# Design review: a minibinder against a Desulfococcus putative anti-sigma factor

A methionine set among glycines is the most distinctive residue of this site, a helical surface where leucines lie between charged side chains. The target is a putative anti-sigma regulatory factor, a serine/threonine protein kinase from Desulfococcus.

Target sequence: MGRHQTGFQLRNDLSELETLRTELERFKVKADIPEKTLLEINLILDELFTNIVSCGYRDGEEHWVKITLCRERDVLTLCVRDDGVPFNPTELPEPDRCCPMEERRIGGMGILLIRRLTDEMTYHRTDTDNVVTLRKNLPQPIRT

Starting minibinder, 64 residues: MNALVRRWLVSRFALRFPGQAEEFARAIERFNRRNFGDNDDDDSIDGLLSHYAFYQEMARRAAQ

Predicted complex (target, then binder):
Amino acid sequence: MGRHQTGFQLRNDLSELETLRTELERFKVKADIPEKTLLEINLILDELFTNIVSCGYRDGEEHWVKITLCRERDVLTLCVRDDGVPFNPTELPEPDRCCPMEERRIGGMGILLIRRLTDEMTYHRTDTDNVVTLRKNLPQPIRT
Amino acid sequence: MNALVRRWLVSRFALRFPGQAEEFARAIERFNRRNFGDNDDDDSIDGLLSHYAFYQEMARRAAQ
């Protein structure tokens, strides 16, 4: 089949960045993801995940961030879902309430780079969850 | 944009390897000056990302 999908959950704790790296390496092998693309995906997901952990929760309780990756042909789709406070990373400065000015500046820089590294970034909020979806076209072989 | 990417990469490196973040910050600045100067085209960004990946692997191995 020409479709490969994986899903996993990360606790709302920065120690899970190693789990994220390991799951991405597993998906790379399963879905034949180029090494450069995997590096870019890891940076993208690190940024989104750390924003959720840093800004998404104030109750001190355990929460889970759900990540889905799907490759179909040369299109890679990433979905990041969290049950934190409403937060749309695609909006300009003045996020709802969670980030100090210093972290907001870093997050804004990270979002600019995510947009440079992806072809589409969208956001919607369900009753309970933030859902960020990213689409990335994989490099195609040079033809002649 | 190149300076912004370098600061961003240092921030990302510090999340995983805080004890080595200052060394990485100096290393990526040296790499940038040696190879790109003030150039911020796509080649310079790819080079910075590759250098970041190299240092992350080295730091991960040293932590084991």

All structures and effects on binding described here were computed, not measured in the lab.

In the starting model, binder helix 1 lay against target Leu43, Met109 and Leu113, helix 3 covered target Lys36 and Leu39, and a loop reached target Arg116. Each trial was made from, and compared with, the working design, meaning the best design up to that point.

## Helix 1 and the acidic loop

Trial 1 changed leucine 4 to methionine and aspartate 42 to asparagine, which was predicted to be harmless. Binder Met4 rested against target Met109 as the leucine had, and the loop's salt bridge to target Arg116 became a hydrogen bond. Each position kept its partner, and neither change was retained.

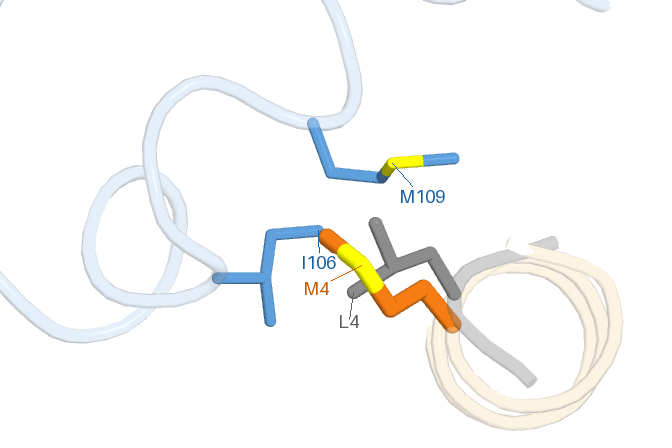
Leucine 4 to methionine near target Ile106 and Met109, with the old side chain gray, the new one orange and target residues blue. Each close-up shows one of several predicted models, with close polar atoms joined by dashes; the discussion ignores those that don't recur across predictions.

Trial 2 combined arginine 7 to tryptophan with aspartate 42 to asparagine and was predicted to weaken binding. Binder Arg7 had only grazed target Met109, and the variant could not be placed reliably. Since the asparagine was tolerated in trial 1, the bulky tryptophan was the likelier cause, though it was not tested alone.

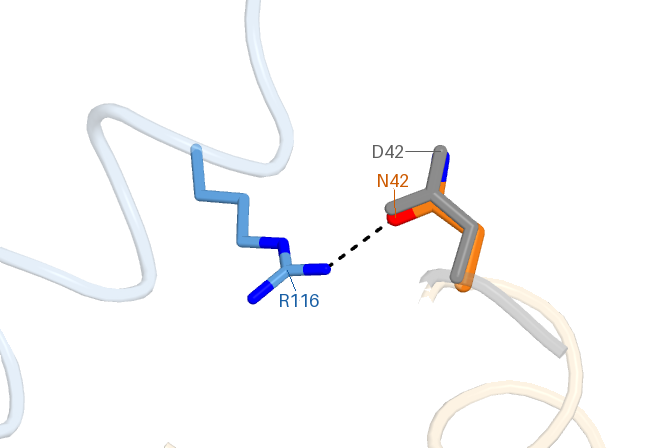
Aspartate 42 to asparagine beside target Arg116.

## Helix 3 and the target's leucines

In trial 3, glycine 47 to serine left predicted affinity about the same. Neither residue at this helix 3 position made a lasting contact with the target, and the glycine stayed.

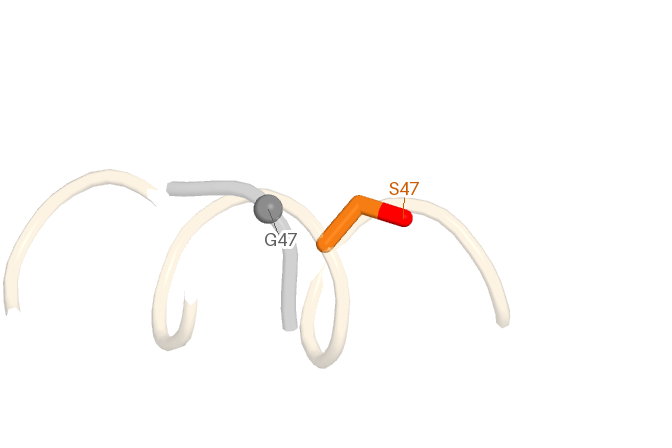
Glycine 47 to serine, with no target residue close enough to draw.

Trial 4, tyrosine 52 to aspartate, was predicted to destabilize the complex. The binder's ring had covered target Leu39 and Leu43, whereas the variant's placement was uncertain. A short, charged side chain was probably a poor partner for leucines, which offer nothing to replace the water it sheds on burial.

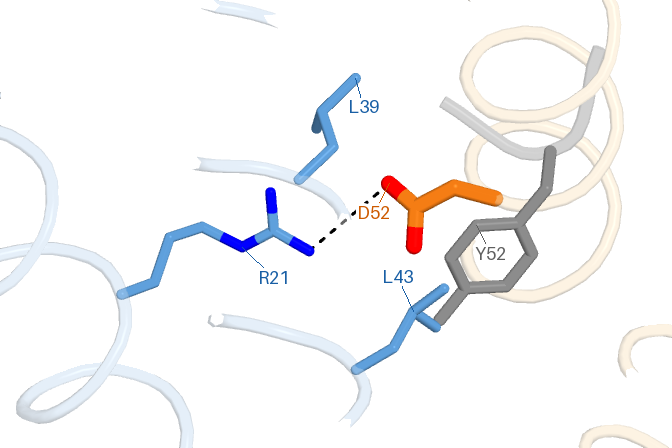
Tyrosine 52 to aspartate with target Arg21, Leu39 and Leu43.

Changing binder aspartate 46 to tyrosine in trial 5 was predicted to be neutral. The aspartate had formed a salt bridge with target Lys36 while sitting near the like charge of target Glu40; the tyrosine lay against target Lys36 and Leu39. Elsewhere, binder Arg60 paired with target Glu18, and binder Arg12 and Arg16 lost hydrogen bonds. These effects may have cancelled, and the change was not kept.

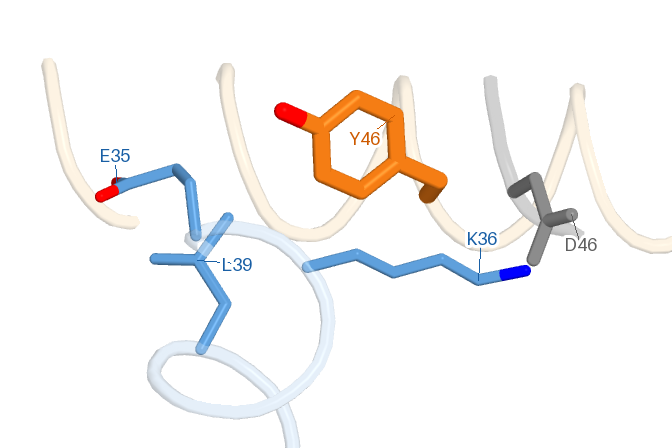
Aspartate 46 to tyrosine near target Glu35, Lys36 and Leu39.

## The far ends of helices 1 and 3

Trial 6 changed leucine 15 to phenylalanine, a predicted loss. The leucine, on helix 1, had rested on target Thr50. A larger, rigid ring may not have fitted there, but the variant's modelled position was too doubtful to show this.

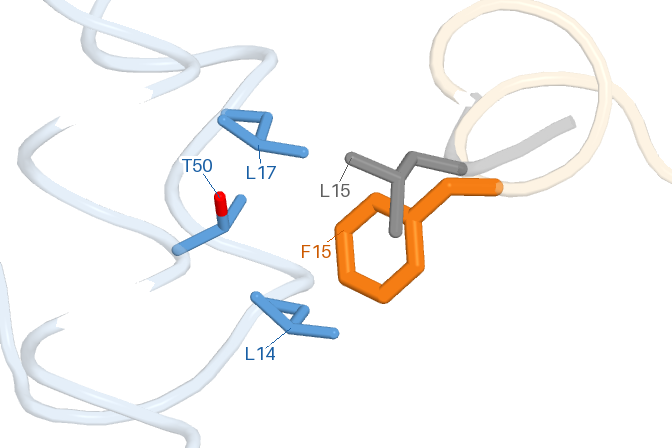
Leucine 15 to phenylalanine, overlaid on the earlier design's pose, with target Leu14, Leu17 and Thr50.

Alanine 53 to glutamine, in trial 7, was predicted to be harmless. The longer side chain preserved the contact from helix 3 to target Leu39 and added a hydrogen bond to target Glu35. Such bonds compete with water, which may be why it brought no advantage. The alanine stayed.

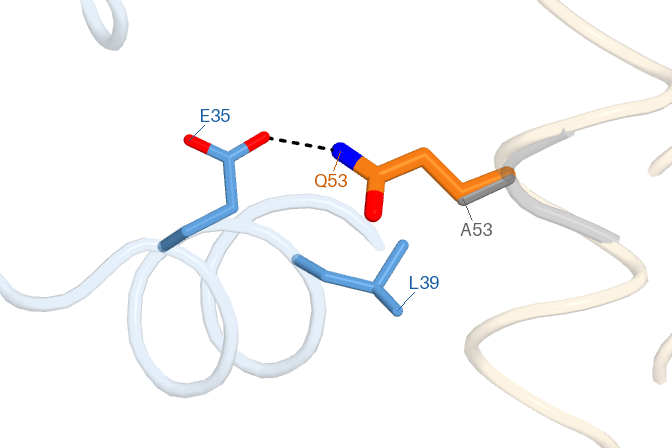
Alanine 53 to glutamine with target Glu35 and Leu39.

Trial 8 changed tyrosine 52 to valine and arginine 60 to glutamate, and predicted affinity decreased. No dependable arrangement of the complex emerged. Binder Arg60 had been close to target Arg21, so reversing its charge was chemically plausible, but valine offered target Leu39 and Leu43 much less surface than tyrosine. A cost from losing the ring would agree with trial 4, although the two changes were not separated.

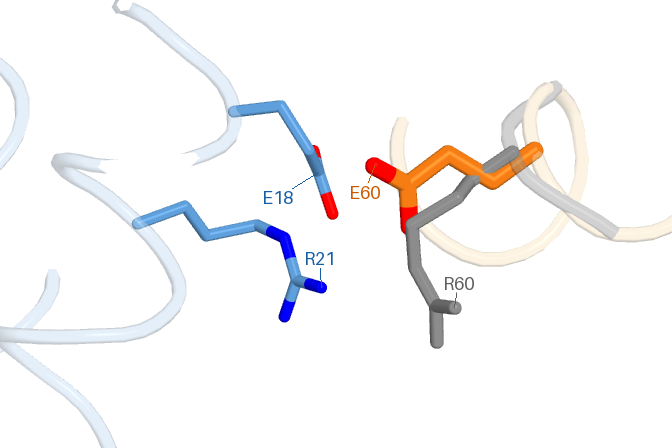
Arginine 60 to glutamate, overlaid on the earlier design's pose, with target Glu18 and Arg21.

In trial 9, arginine 16 to asparagine was predicted to be harmful. From helix 1, the arginine had lain against target Leu17, hydrogen-bonded to its backbone and formed a salt bridge with target Asp46. The variant's contacts could not be established, but asparagine presumably lacked both the reach and the charge for this role.

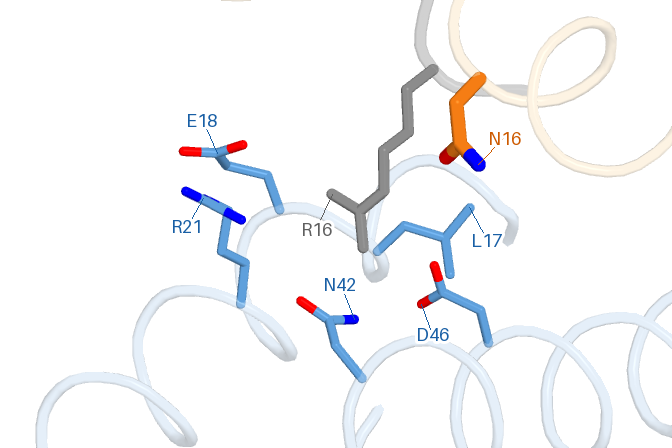
Arginine 16 to asparagine among target Leu17, Glu18, Arg21, Asn42 and Asp46.

## The loop and the near end of helix 3

Trial 10, aspartate 42 to glutamate, made no appreciable difference to predicted binding. The salt bridge to target Arg116 survived, suggesting that the loop could accommodate either length of acid. The starting sequence remained the working design.

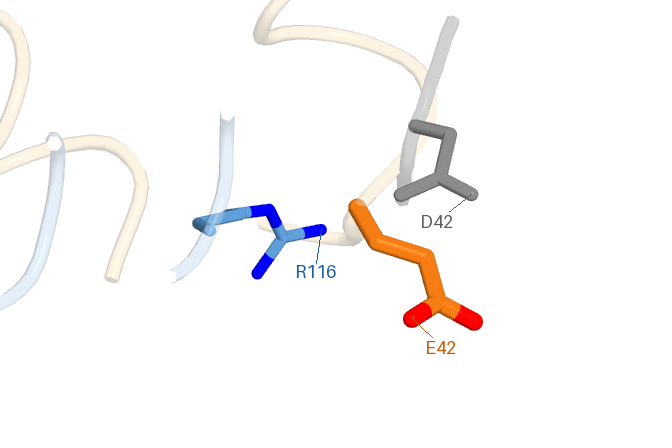
Aspartate 42 to glutamate beside target Arg116.

Trial 11 changed leucine 49 to proline, a large predicted gain, and this variant became the working design. The leucine had only brushed target Leu39, Glu40 and Leu43, while the proline settled against target Lys36 and Leu39 and the whole binder shifted. Binder Val5, Arg7 and Arg16 gained contacts with target Met109, Ile106 and Leu14, respectively. In exchange, binder Trp8 lost its hydrogen bond to target Glu47, and target Thr50 lost its hydrogen bond from binder Arg12 and its contact with binder Leu15. Proline constrains the backbone and often disturbs a helix, so the benefit may have come from reseating the binder more than from local packing.

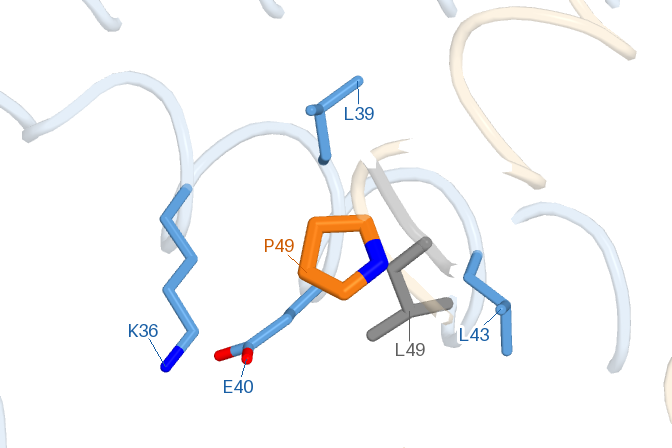
Leucine 49 to proline with target Lys36, Leu39, Glu40 and Leu43.

## Across the two contact helices

Trial 12 paired arginine 12 to leucine with proline 49 to asparagine and was predicted to weaken binding greatly. Binder Leu12 still touched target Thr50 but could not replace the salt bridge to target Glu47. Binder Asn49 met target Leu39 and hydrogen-bonded to target Glu40, while the helix 1 contacts gained in trial 11 disappeared. Either change, or both, could have been responsible.

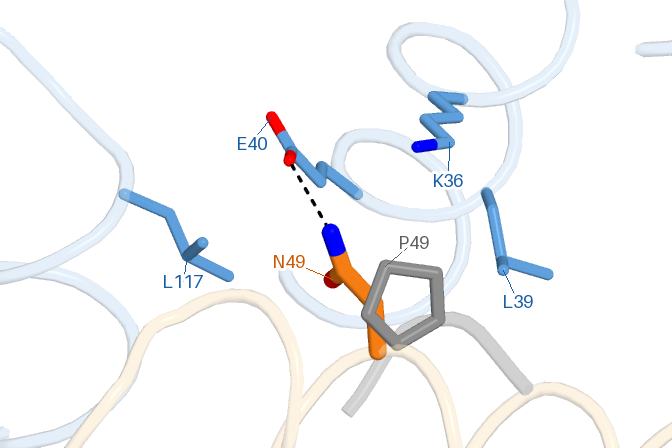
Proline 49 to asparagine with target Lys36, Leu39, Glu40 and Leu117.

Serine 50 to alanine, in trial 13, was predicted to be neutral and was not adopted. This helix 3 position had no consistent partner on the target before or after.

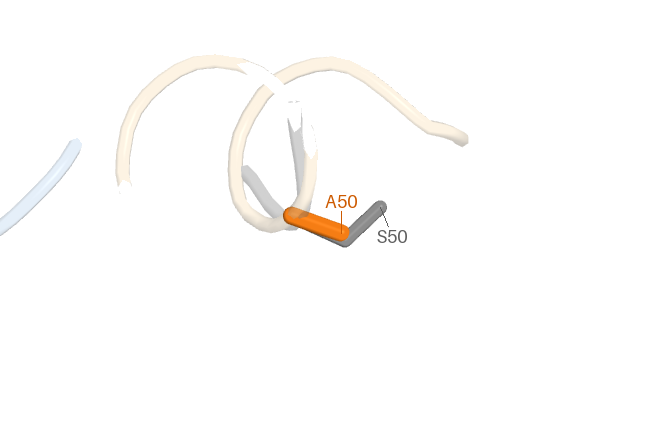
Serine 50 to alanine, with no target residue near enough to show.

In trial 14, leucine 4 to isoleucine and alanine 59 to asparagine produced a large predicted loss. Binder Leu4 had spanned target Arg105 and Met109, but isoleucine reached only the methionine, and binder Val5, Arg7 and Arg16 also lost packing contacts. Binder position 59 had no regular contact in either form. Both new residues favor helices less than those they replaced, so poorer helices were as plausible a cause as poorer packing.

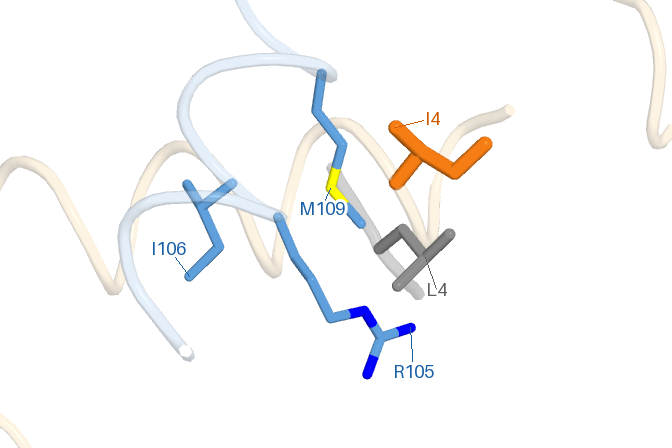
Leucine 4 to isoleucine with target Arg105, Ile106 and Met109.

Trial 15 changed aspartate 43 to glutamate and leucine 48 to proline, and predicted affinity fell sharply. In the loop, binder Glu43 turned a marginal contact with target Arg116 into a salt bridge. However, binder Leu48 had nestled against target Leu43 and Leu117, and proline hardly reached the former. Binder Tyr52 also came away from target Leu39. Lost nonpolar packing or a distorted helix 3 probably outweighed the new charge pair, though neither change was isolated.

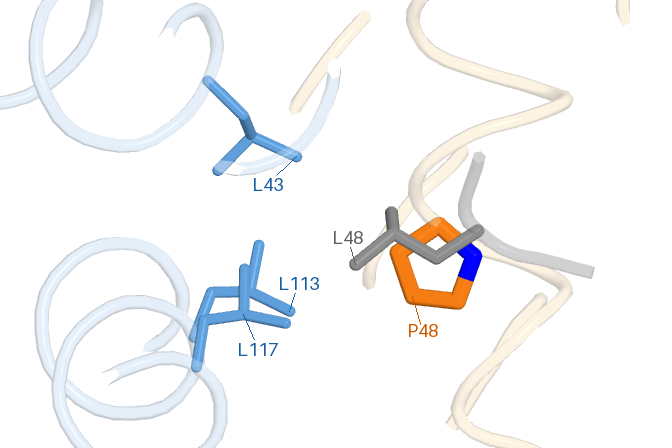
Leucine 48 to proline with target Leu43, Leu113 and Leu117.

Trial 16, arginine 60 to alanine, was predicted to be harmless. It removed a positive charge near target Arg21 and left only a faint contact with target Glu18, which gained a salt bridge to binder Arg16. The repulsion had apparently cost little, and the arginine stayed.

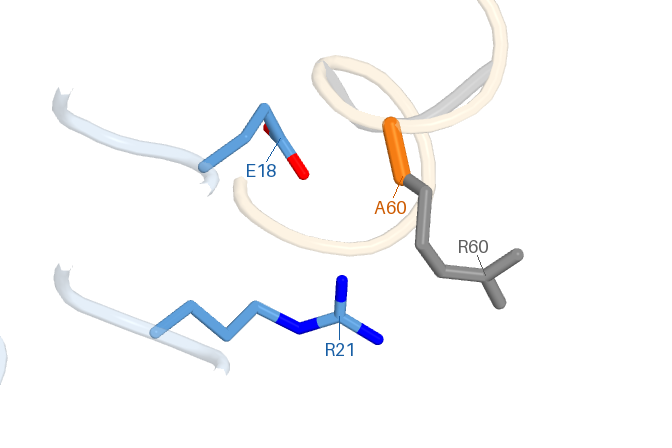
Arginine 60 to alanine near target Glu18 and Arg21.

Trial 17 combined leucine 4 to alanine with proline 49 to leucine and was predicted to destabilize the complex substantially. Binder Ala4 kept target Met109 but lost target Arg105, and binder Leu49 only skimmed target Leu39 and Leu43. The binder shifted, its Val5 and Trp8 leaving target Met109 and its Arg7 leaving target Ile106. A looser seat for the start of helix 1 may explain the result, but it could not be assigned to one change.

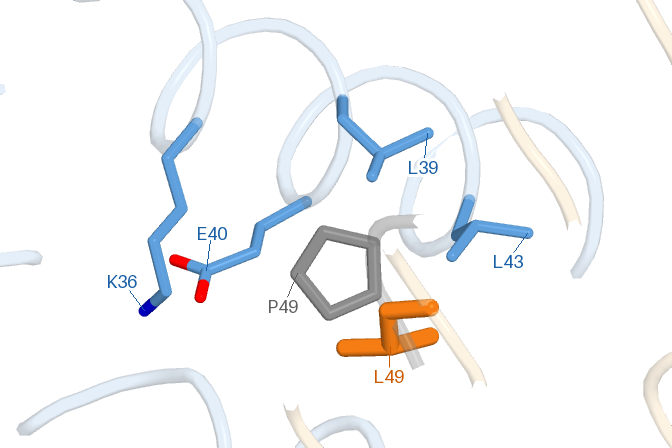
Proline 49 to leucine with target Lys36, Leu39, Glu40 and Leu43.

In trial 18, arginine 7 to phenylalanine with serine 11 to alanine was predicted to be harmful. Binder Arg7 had laid its chain along target Ile106 and paired its charge with target Glu102. Phenylalanine lost the salt bridge and most of that packing, although binder Ala11 now rested on the isoleucine. As in trial 2, an aromatic residue seemed a poor substitute for this arginine, but both trials carried a second change.

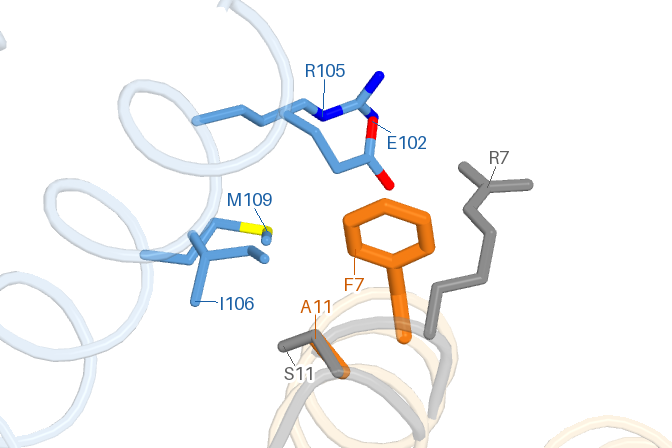
Arginine 7 to phenylalanine and serine 11 to alanine with target Glu102, Arg105, Ile106 and Met109.

Trial 19 changed glutamine 20 to arginine and proline 49 to leucine, which was predicted to strengthen binding, and both changes were kept. This time binder Leu49 fitted against target Lys36, Leu39 and Glu40, extending the proline's footprint. Salt bridges formed from binder Arg16 to target Glu18 and from binder Asp46 to target Lys36, and binder Ile45 met target Leu117, while binder Val5 and Tyr52 gave up some packing. Binder position 20, in a loop, had no persistent target contact as either residue, so the contacts did not explain its part.

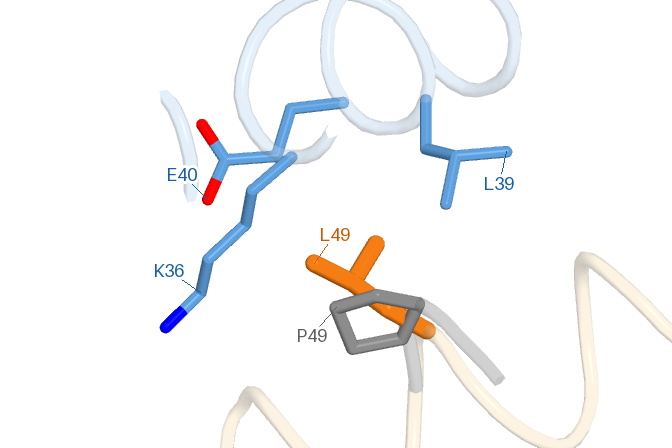
Proline 49 to leucine with target Lys36, Leu39 and Glu40.

## The whole interface

The design from trial 19 was the best overall, with a confidently modelled interface and a large predicted gain over the start.

Final sequence: MNALVRRWLVSRFALRFPGRAEEFARAIERFNRRNFGDNDDDDSIDGLLSHYAFYQEMARRAAQ

Because position 49 had returned to leucine, the only net change was glutamine 20 to arginine. Its effect was presumably indirect, and so large a predicted gain from a residue outside the interface deserves caution.

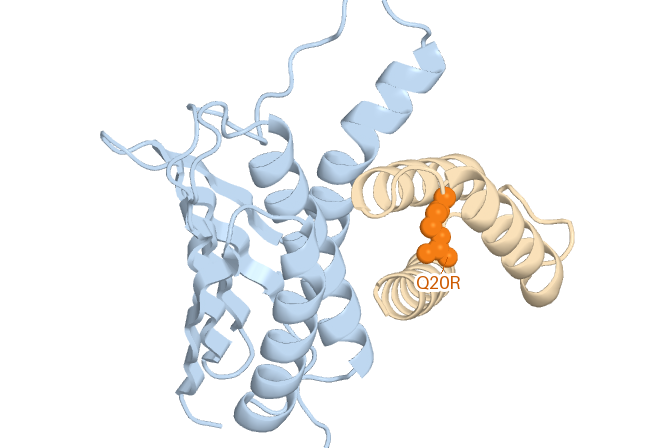
The final complex, with the target pale blue, the binder pale orange and the side chain changed by glutamine 20 to arginine as orange spheres.

The predictions favored a nonpolar center built from large side chains. Binder Trp8 covered target Leu43, Met109, Gly110 and Leu113, though it was never varied. Around it, the preferred binder residues were leucine at 4 against target Arg105 and Met109, leucine at 48 against target Leu43, Leu113 and Leu117, and tyrosine at 52, which combined packing on target Leu43 with a hydrogen bond to target Asp46. Binder position 49 could be proline or leucine, each doing best when seated against target Lys36 and Leu39.

At the rim, the predictions favored long, complementary charges, with binder Arg7, Arg12 and Arg16 facing target Glu102, Glu47 and Glu18, respectively; of these arginines, only Arg16 was tested alone. Binder Asp43 and Asp46 faced target Arg116 and Lys36, and binder positions 42, 46, 47, 50, 53 and 60 each tolerated a substitution without predicted gain.

The predictions argued against replacing those helix 1 arginines, shrinking Tyr52 or putting phenylalanine at binder position 15. On the weaker evidence of paired changes, they also disfavored alanine or isoleucine at 4 and proline at 48. An extra hydrogen bond or salt bridge was not enough for a predicted gain, and the predictions favored keeping the nonpolar packing of both helices over adding one.